Researcher: The target is an SCP domain-containing protein: MASTGKFHHRVNKSYGENLYAGSDSDKAVKTWYNEKNKYDYSRPGFSSATGHFTQLVWKSSKKIGIGMASSSGMTYVVANFYPAGNYISQFEENVS

The starting nanobody, numbered sequentially rather than by an antibody scheme, is: EVQLVESGGGLVQAGGSLRLSCVASGIITDDQLLAWYRQPPGNERDWVATIFRIITLYADSVKGRFTVSRDNAKNTLYLQMNSLEPEDTATYYCWDFTNNIWGQGTLVTVSS

Predicted starting complex, target first:
């Protein structure tokens, strides 16, 4: 499914977006958070492998909108973050 | 050795409300992924709600009736349960995914 890092980077929206599609809605935030295991704190920055994690924890994002839907055994979760995270020059101060 | 202790369970009539608390022995911060699960009698443990920073998610069966919240100053996770139904009868557990720690559970019984 879509990557919020790529989506934010290509679309240049005022909000960030994390997407999840899977069998279990309880796994949405876990899946985004687990990308932390791939994040290199010695080289702060964007990666498609870690973009959901960095948006999830982005300190400057203050509000969130959440949508969830289930259909035919699939669960979809979208989270929109305001202001958007994952700005290339701001990772060190926003991702702990 | 962080420990989680749930409380607030009990017997309540259908349509009633109950607030569960989960007190951590250590510090709770916004960086912890915390959740409520429940185990109905004779069944597997089911997900109820998740909270991380500004994000809350709910299972379809409880959405609109249950609210998860957190008070970091008190190291406490809450589950407000309204419009309770007999199907909500279960042992309710809090879980800290970040540290992989479960509480011991608190029993909620909803009578018709």
């Amino acid at each position: 499914m879509a990557s919020t890092g790529k989506f934010h980077h290509r679309v240049n929206k005022s909000y960030g977006e994390n997407l999840y599609a899977g069998s279990d809605s309880d796994k949405a935030v876990k899946t985004w958070y687990n990308e932390k295991n791939k994040y290199d704190y010695s080289r702060p920055g964007f990666s498609s492998a870690t973009g959901h994690f960095t948006q999830l924890v982005w300190k400057s994002s203050k509000k969130i909108g959440i949508g969830m839907a289930s259909s035919s055994g699939m669960t979809y979760v979208v989270a929109n973050f305001y202001p958007a995270g994952n700005y290339i020059s701001q990772f060190e101060e926003n991702v702990s | 050795e962080v420990q989680l202790v749930e409380s607030g369970g009990g017997l309540v009539q259908a349509g009633g409300s109950l607030r569960l608390s989960c007190v951590a022995s250590g510090i709770i911060t916004d960086d912890q992924l915390l959740a409520w699960y429940r185990q109905p009698p004779g069944n597997e443990r089911d997900w109820v709600a998740t909270i991380f920073r500004i994000i809350t998610l709910y299972a379809d069966s409880v959405k609109g009736r249950f609210t998860v919240s957190r008070d970091n100053a008190k190291n406490t996770l809450y589950l407000q349960m309204n419009s309770l139904e007999p199907e909500d009868t279960a042992t309710y557990y809090c879980w800290d995914f970040t540290n992989n720690i479960w509480g011991q559970g608190t029993l909620v019984t909803v009578s018709s």

Modeller: Every structure and outcome here is predicted; nothing comes from measurement.

Researcher: Does Tyr58Ile, in the binder's CDR2, reduce predicted affinity?

Modeller: No, affinity seems steady in the prediction. Either side chain only grazes target Met68, so there is probably little to lose. Binder Arg53 gains a hydrogen bond to the backbone of target Ser61, without evident benefit. The starting design remains the template, the best so far.

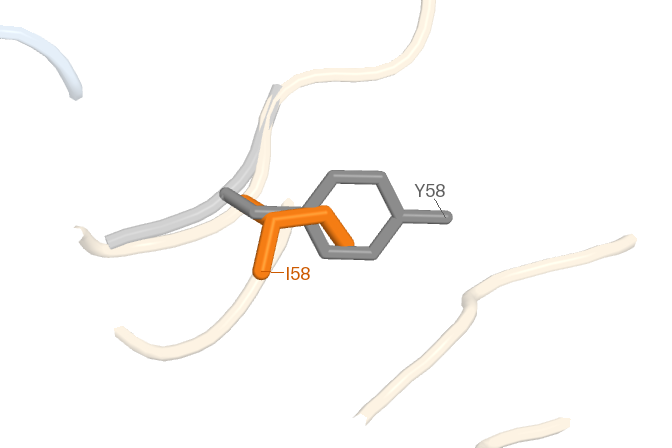
Tyr58Ile, with the old side chain gray and the new one orange; target residues, blue in close-ups, are too distant to appear here. Here and below, any dashes link polar atoms that lie close in one sampled model; the text counts only contacts that most of the models share.

Researcher: Is modelled binding preserved, improved or reduced following Arg53Gly in CDR2 and Phe97Tyr in CDR3?

Modeller: Reduced, as modelled. In the template, Arg53 hydrogen-bonds to the backbone of target Leu56 and Trp58 and rests against Val57, while binder Phe97 lies on target Lys30 and Asn34. Glycine has no side chain to do arginine's work, but this design cannot be placed reliably, and neither mutation can be blamed alone.

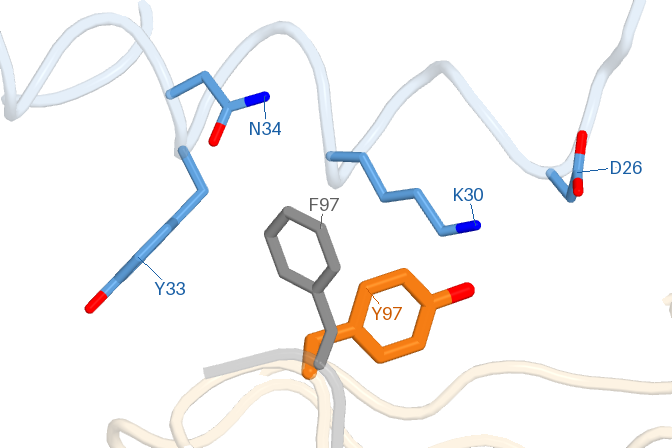
Phe97Tyr, overlaid on the template's pose, with target Asp26, Lys30, Tyr33 and Asn34.

Researcher: Is Phe52Val, in CDR2, something I'd expect to regret ordering?

Modeller: No, it improves predicted binding and becomes the template. Phenylalanine touches target Val29, Tyr33, Leu56 and Val57; valine keeps only Tyr33 and Leu56. However, binder Phe97 now meets target Tyr33, binder Thr98 hydrogen-bonds to it, and binder Arg53 reaches target Lys59. A smaller hydrophobic residue may let its neighbours settle closer, outweighing the loss of Arg53's bond to target Leu56 and of binder Trp47's contact with target Ser25.

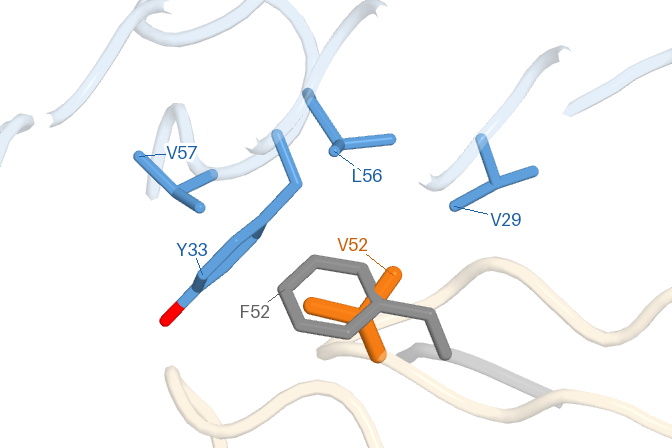
Phe52Val with target Val29, Tyr33, Leu56 and Val57.

Researcher: If the binder carried Arg53Lys, would its predicted binding get stronger?

Modeller: No, it is predicted to weaken sharply. Arginine lies against target Val57 and Lys59, whereas the lysine design has no dependable placement. Positive charge alone seems insufficient; arginine's flat, hydrogen-bonding end may matter.

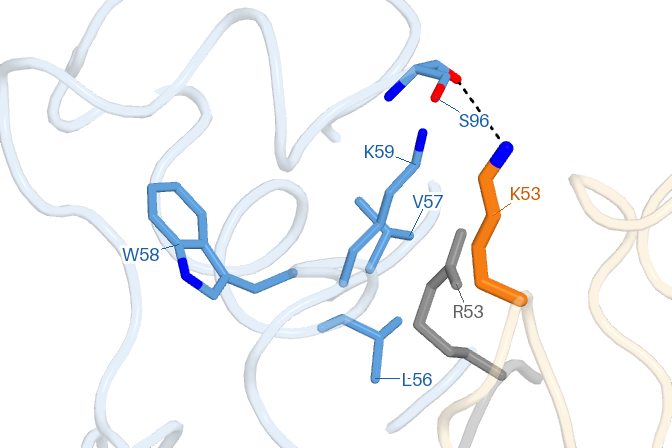
Arg53Lys with target Leu56, Val57, Trp58 and Lys59.

Researcher: Which better describes Ile54Met, in CDR2: a stronger predicted binder than the template, or a weaker one?

Modeller: A far weaker one, as computed. Isoleucine contacts target Lys62 and Lys63; methionine contacts Lys62 and Ile64. That exchange hardly explains so large a drop, though a flexible chain may fit this strand less well than a branched one.

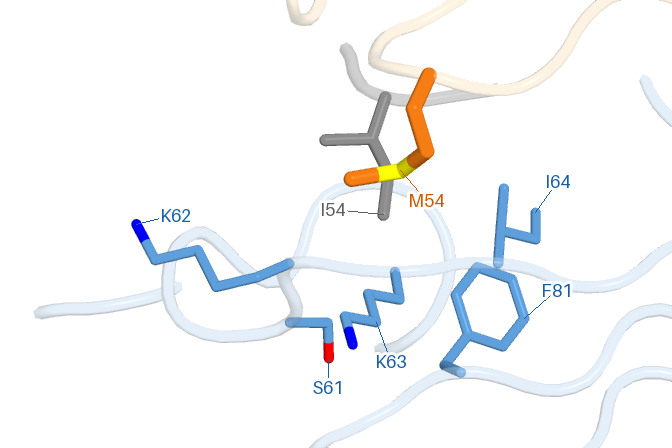
Ile54Met with target Lys62, Lys63 and Ile64.

Researcher: Do Asp31Tyr in CDR1 and Arg53Tyr together reduce predicted affinity?

Modeller: Yes, computed affinity falls steeply. The template's Asp31 makes a backbone hydrogen bond to target Tyr33, and its Arg53 touches target Val57 and Lys59. With both tyrosines, no trustworthy pose emerges. The rings may be hard to accommodate, but their effects cannot be separated.

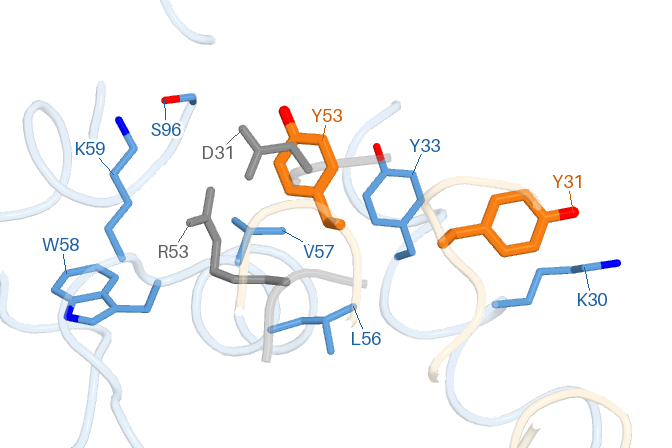
Asp31Tyr and Arg53Tyr with target Tyr33, Val57, Trp58 and Lys59.

Researcher: Is predicted binding preserved, improved or reduced following Arg53Asn?

Modeller: Preserved in the prediction, so the template keeps arginine. Asparagine loses the contact with target Lys59, retains Val57 and hydrogen-bonds to the backbone of Leu56 and Trp58. A neutral amide apparently suffices, suggesting that hydrogen-bond geometry matters more here than charge.

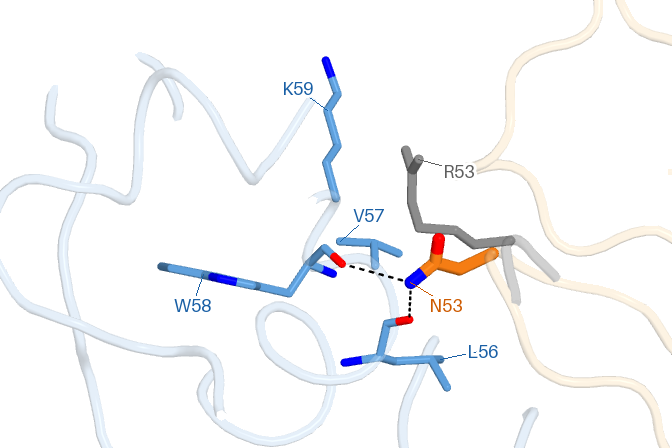
Arg53Asn with target Leu56, Val57, Trp58 and Lys59.

Researcher: Going by the predictions, would I regret ordering Ile54Asn?

Modeller: Probably; expected binding gets much worse. Isoleucine leans on target Lys62 and Lys63, while the asparagine design finds no convincing position. Lysines have long hydrocarbon stems, which may suit a hydrophobic partner better than a short polar one.

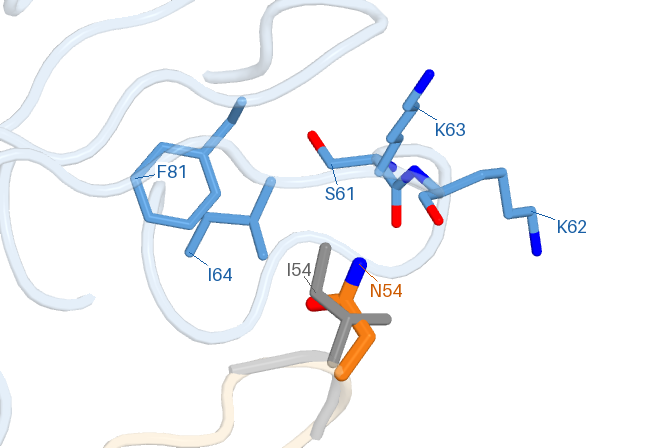
Ile54Asn, overlaid on the template's pose, with target Lys62, Lys63 and Ile64.

Researcher: With Leu57Lys in CDR2, would modelled binding get stronger?

Modeller: No, modelled binding would weaken greatly. Leucine covers target Ile66 and Met68, and with lysine the binder's placement is uncertain. Burying a charge on that hydrophobic patch is probably costly.

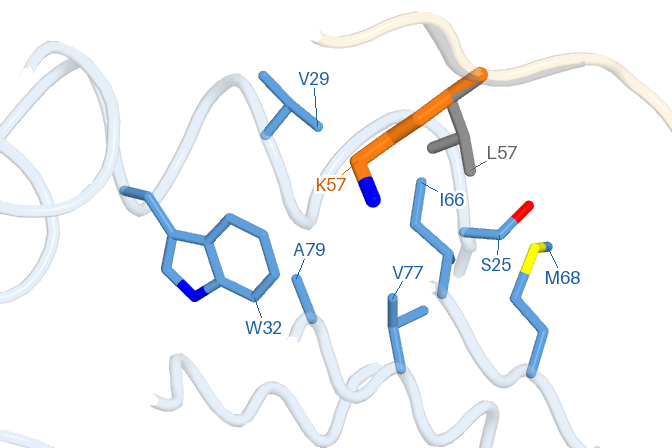
Leu57Lys, overlaid on the template's pose, with target Val29, Ile66 and Met68.

Researcher: Is the Ile55Val design, also changed in CDR2, a stronger or weaker predicted binder than the template?

Modeller: A stronger predicted binder, and the new template. Valine keeps target Leu56 and Ile64 and trades Ile66 for Phe81. Binder Trp47 and Leu57 also pick up target Ser25. Being one carbon smaller may let it seat better in this hydrophobic cluster.

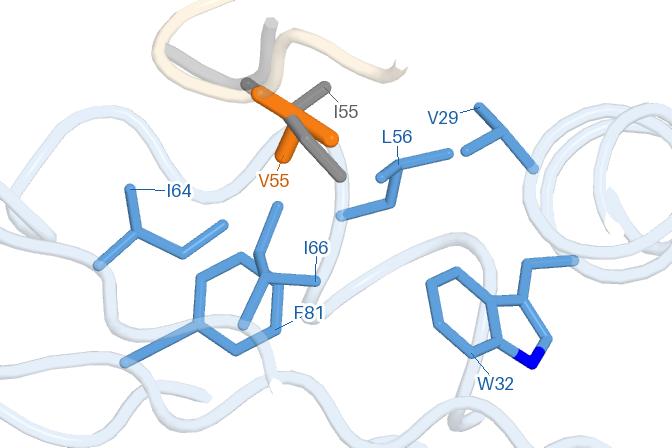
Ile55Val with target Leu56, Ile64, Ile66 and Phe81.

Researcher: Does Gln32Lys, in CDR1, lower the expected affinity?

Modeller: No, expected affinity holds about level, and the mutation is not carried forward. Both residues merely brush target Tyr33, so the added charge probably has little to act on.

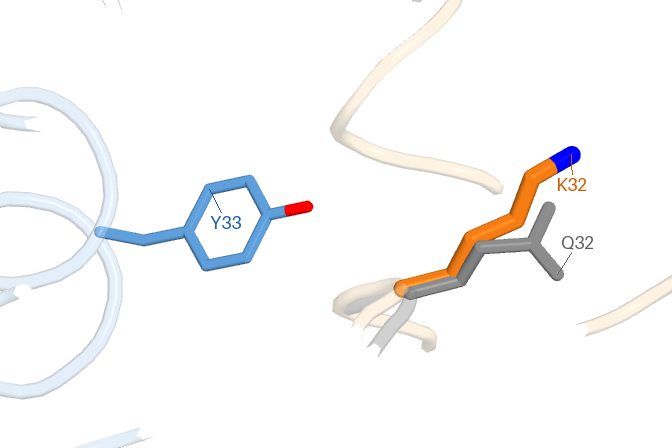
Gln32Lys with target Tyr33.

Researcher: Does Ile54Tyr preserve, improve or reduce computed binding?

Modeller: It reduces computed binding severely. Isoleucine now fits along target Ser61, Lys62, Lys63 and Ile64, whereas the tyrosine design yields no reliable arrangement. Its ring may be too bulky for that space.

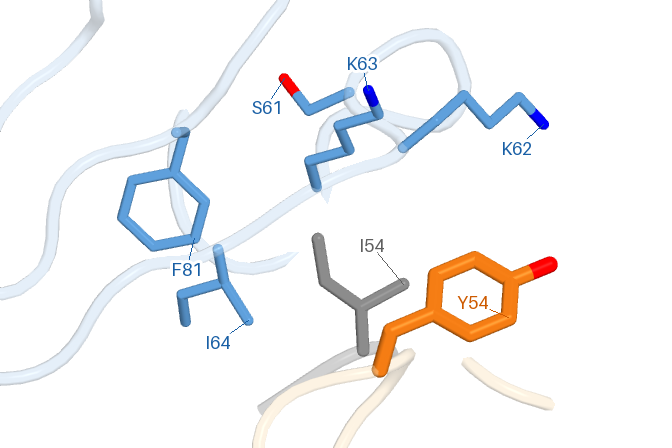
Ile54Tyr, overlaid on the template's pose, with target Ser61, Lys62, Lys63 and Ile64.

Researcher: Is Thr56Ile in CDR2, together with Phe97Tyr, an order I'd expect to regret?

Modeller: No, predicted binding improves, and both enter the template. Binder Tyr97 keeps phenylalanine's contacts with target Lys30, Tyr33 and Asn34 and adds a hydrogen bond to Asn34. Binder position 56 only skims target Ile66 either way, and binder Leu57 leaves target Ser25. The new bond is a plausible cause, but neither mutation is isolated, and Phe97Tyr was also in the poorer Arg53Gly design.

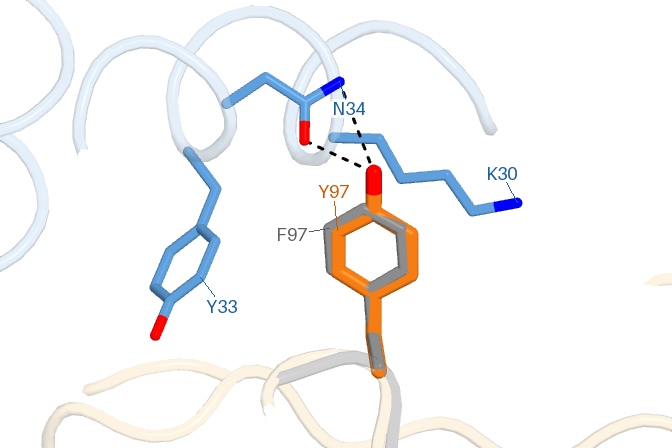
Phe97Tyr with target Lys30, Tyr33 and Asn34.

Researcher: If the binder carried Val52Phe and Tyr97Phe, would predicted binding strengthen?

Modeller: No, it is expected to weaken instead. Binder Phe52 regains target Val29 and Val57, but binder Phe97 loses target Tyr33 and the bond to Asn34. Binder Asp31 also lets go of target Tyr33 and Val57. Gains elsewhere, including a bond from binder Tyr37 to target Asp26, do not compensate. This fits the earlier preference for valine, though either reversal may contribute.

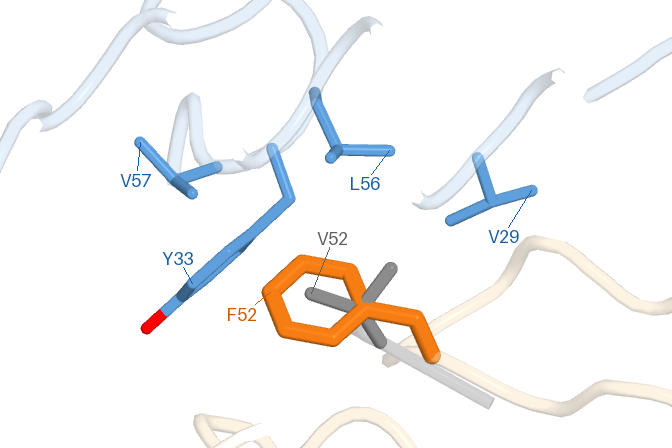
Val52Phe with target Val29, Tyr33, Leu56 and Val57.

Researcher: Which describes Arg53Ile in the predictions: stronger than the template, or weaker?

Modeller: Weaker, as predicted. Although near the like charge of target Lys62, arginine here hydrogen-bonds to the backbone of target Trp58, Lys59 and Ser61 and touches Val57 and Lys59. Isoleucine keeps only Val57. Its side chain cannot hydrogen-bond to this loop, which likely explains the decline.

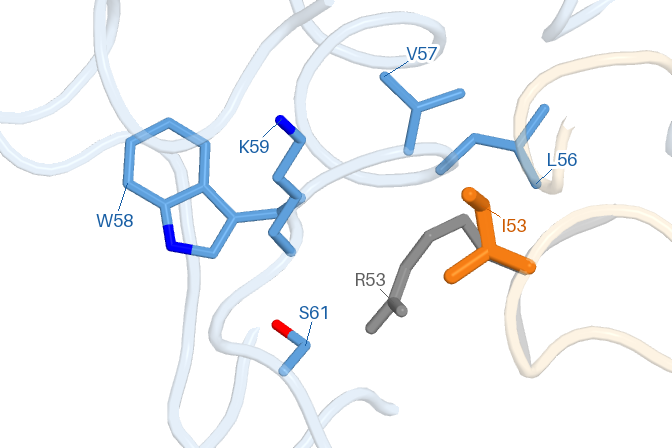
Arg53Ile with target Val57, Trp58, Lys59 and Ser61.

Researcher: Is modelled binding preserved, improved or reduced following Arg53Asn and Ile56Leu?

Modeller: Preserved, as modelled, and the template stands. Asparagine again touches target Val57 and bonds to the backbone of Leu56 and Trp58, apparently replacing arginine's bonds. Binder position 56 remains at the fringe of target Ile66, and binder Ile54 gains target Phe81.

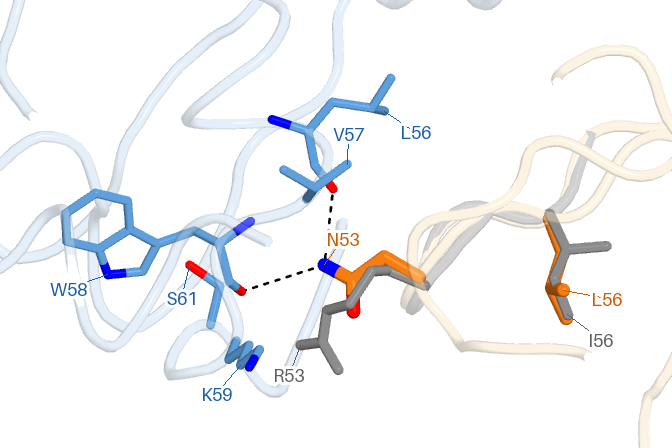
Arg53Asn and Ile56Leu with target Leu56, Val57 and Trp58.

Researcher: Do Ile54Gln and Leu57Thr reduce predicted affinity?

Modeller: Yes, predicted affinity decreases. Of the target stretch from Ser61 to Ile64, glutamine retains only Lys62. Threonine leaves target Ile66 and Met68 for Val29, and binder Arg53 loses its bonds to the target backbone. Both mutations put polar groups where hydrophobic ones sat, so either could be responsible.

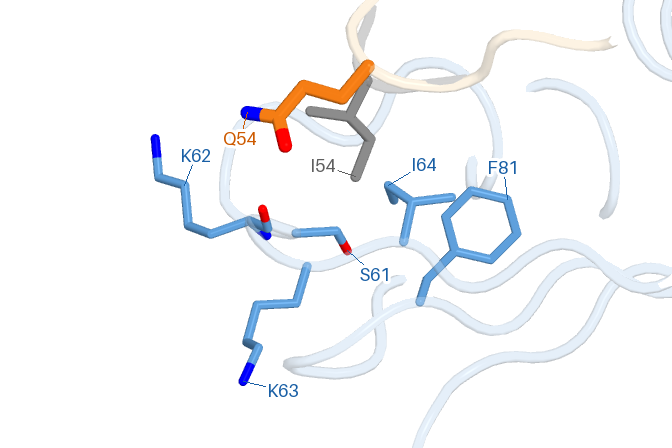
Ile54Gln with target Ser61, Lys62, Lys63 and Ile64.

Researcher: Which design comes out best overall?

Modeller: The one carrying Phe52Val, Ile55Val, Thr56Ile and Phe97Tyr, predicted to bind far better than the start, with a confidently modelled interface: EVQLVESGGGLVQAGGSLRLSCVASGIITDDQLLAWYRQPPGNERDWVATIVRIVILYADSVKGRFTVSRDNAKNTLYLQMNSLEPEDTATYYCWDYTNNIWGQGTLVTVSS

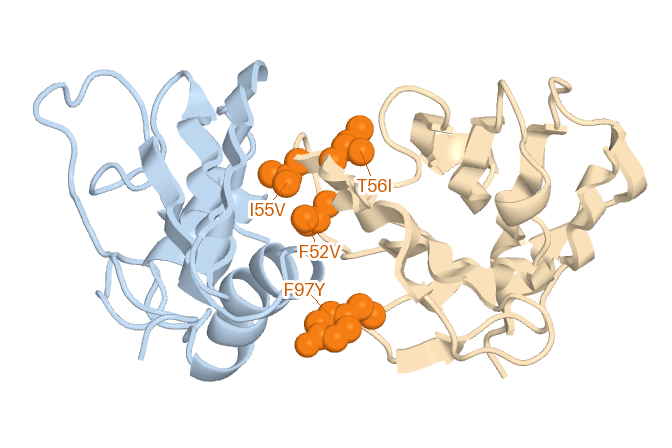
The final complex, with the target pale blue, the binder pale orange and side chains that differ from the start as orange spheres.

Researcher: What does this target want from a binder?

Modeller: The predictions favor compact hydrophobic side chains in CDR2: valine at 52 against target Tyr33 and Leu56, isoleucine at 54 along target Ser61 to Ile64, valine at 55 against target Leu56, Ile64 and Phe81, and leucine at 57 over target Ile66 and Met68. At binder position 53, they favor arginine or asparagine, which can hydrogen-bond to the target backbone.

The target helix bearing Lys30, Tyr33 and Asn34 is met by binder Asp31, Leu33, Tyr37, Trp95, Thr98 and an aromatic ring at 97, where tyrosine may help. Binder positions 32 and 58 tolerate the mutations tried, and 56 makes little contact.

The predictions argue against lysine or isoleucine at binder position 53, lysine at 57, phenylalanine at 52, and flexible, polar or aromatic replacements for Ile54.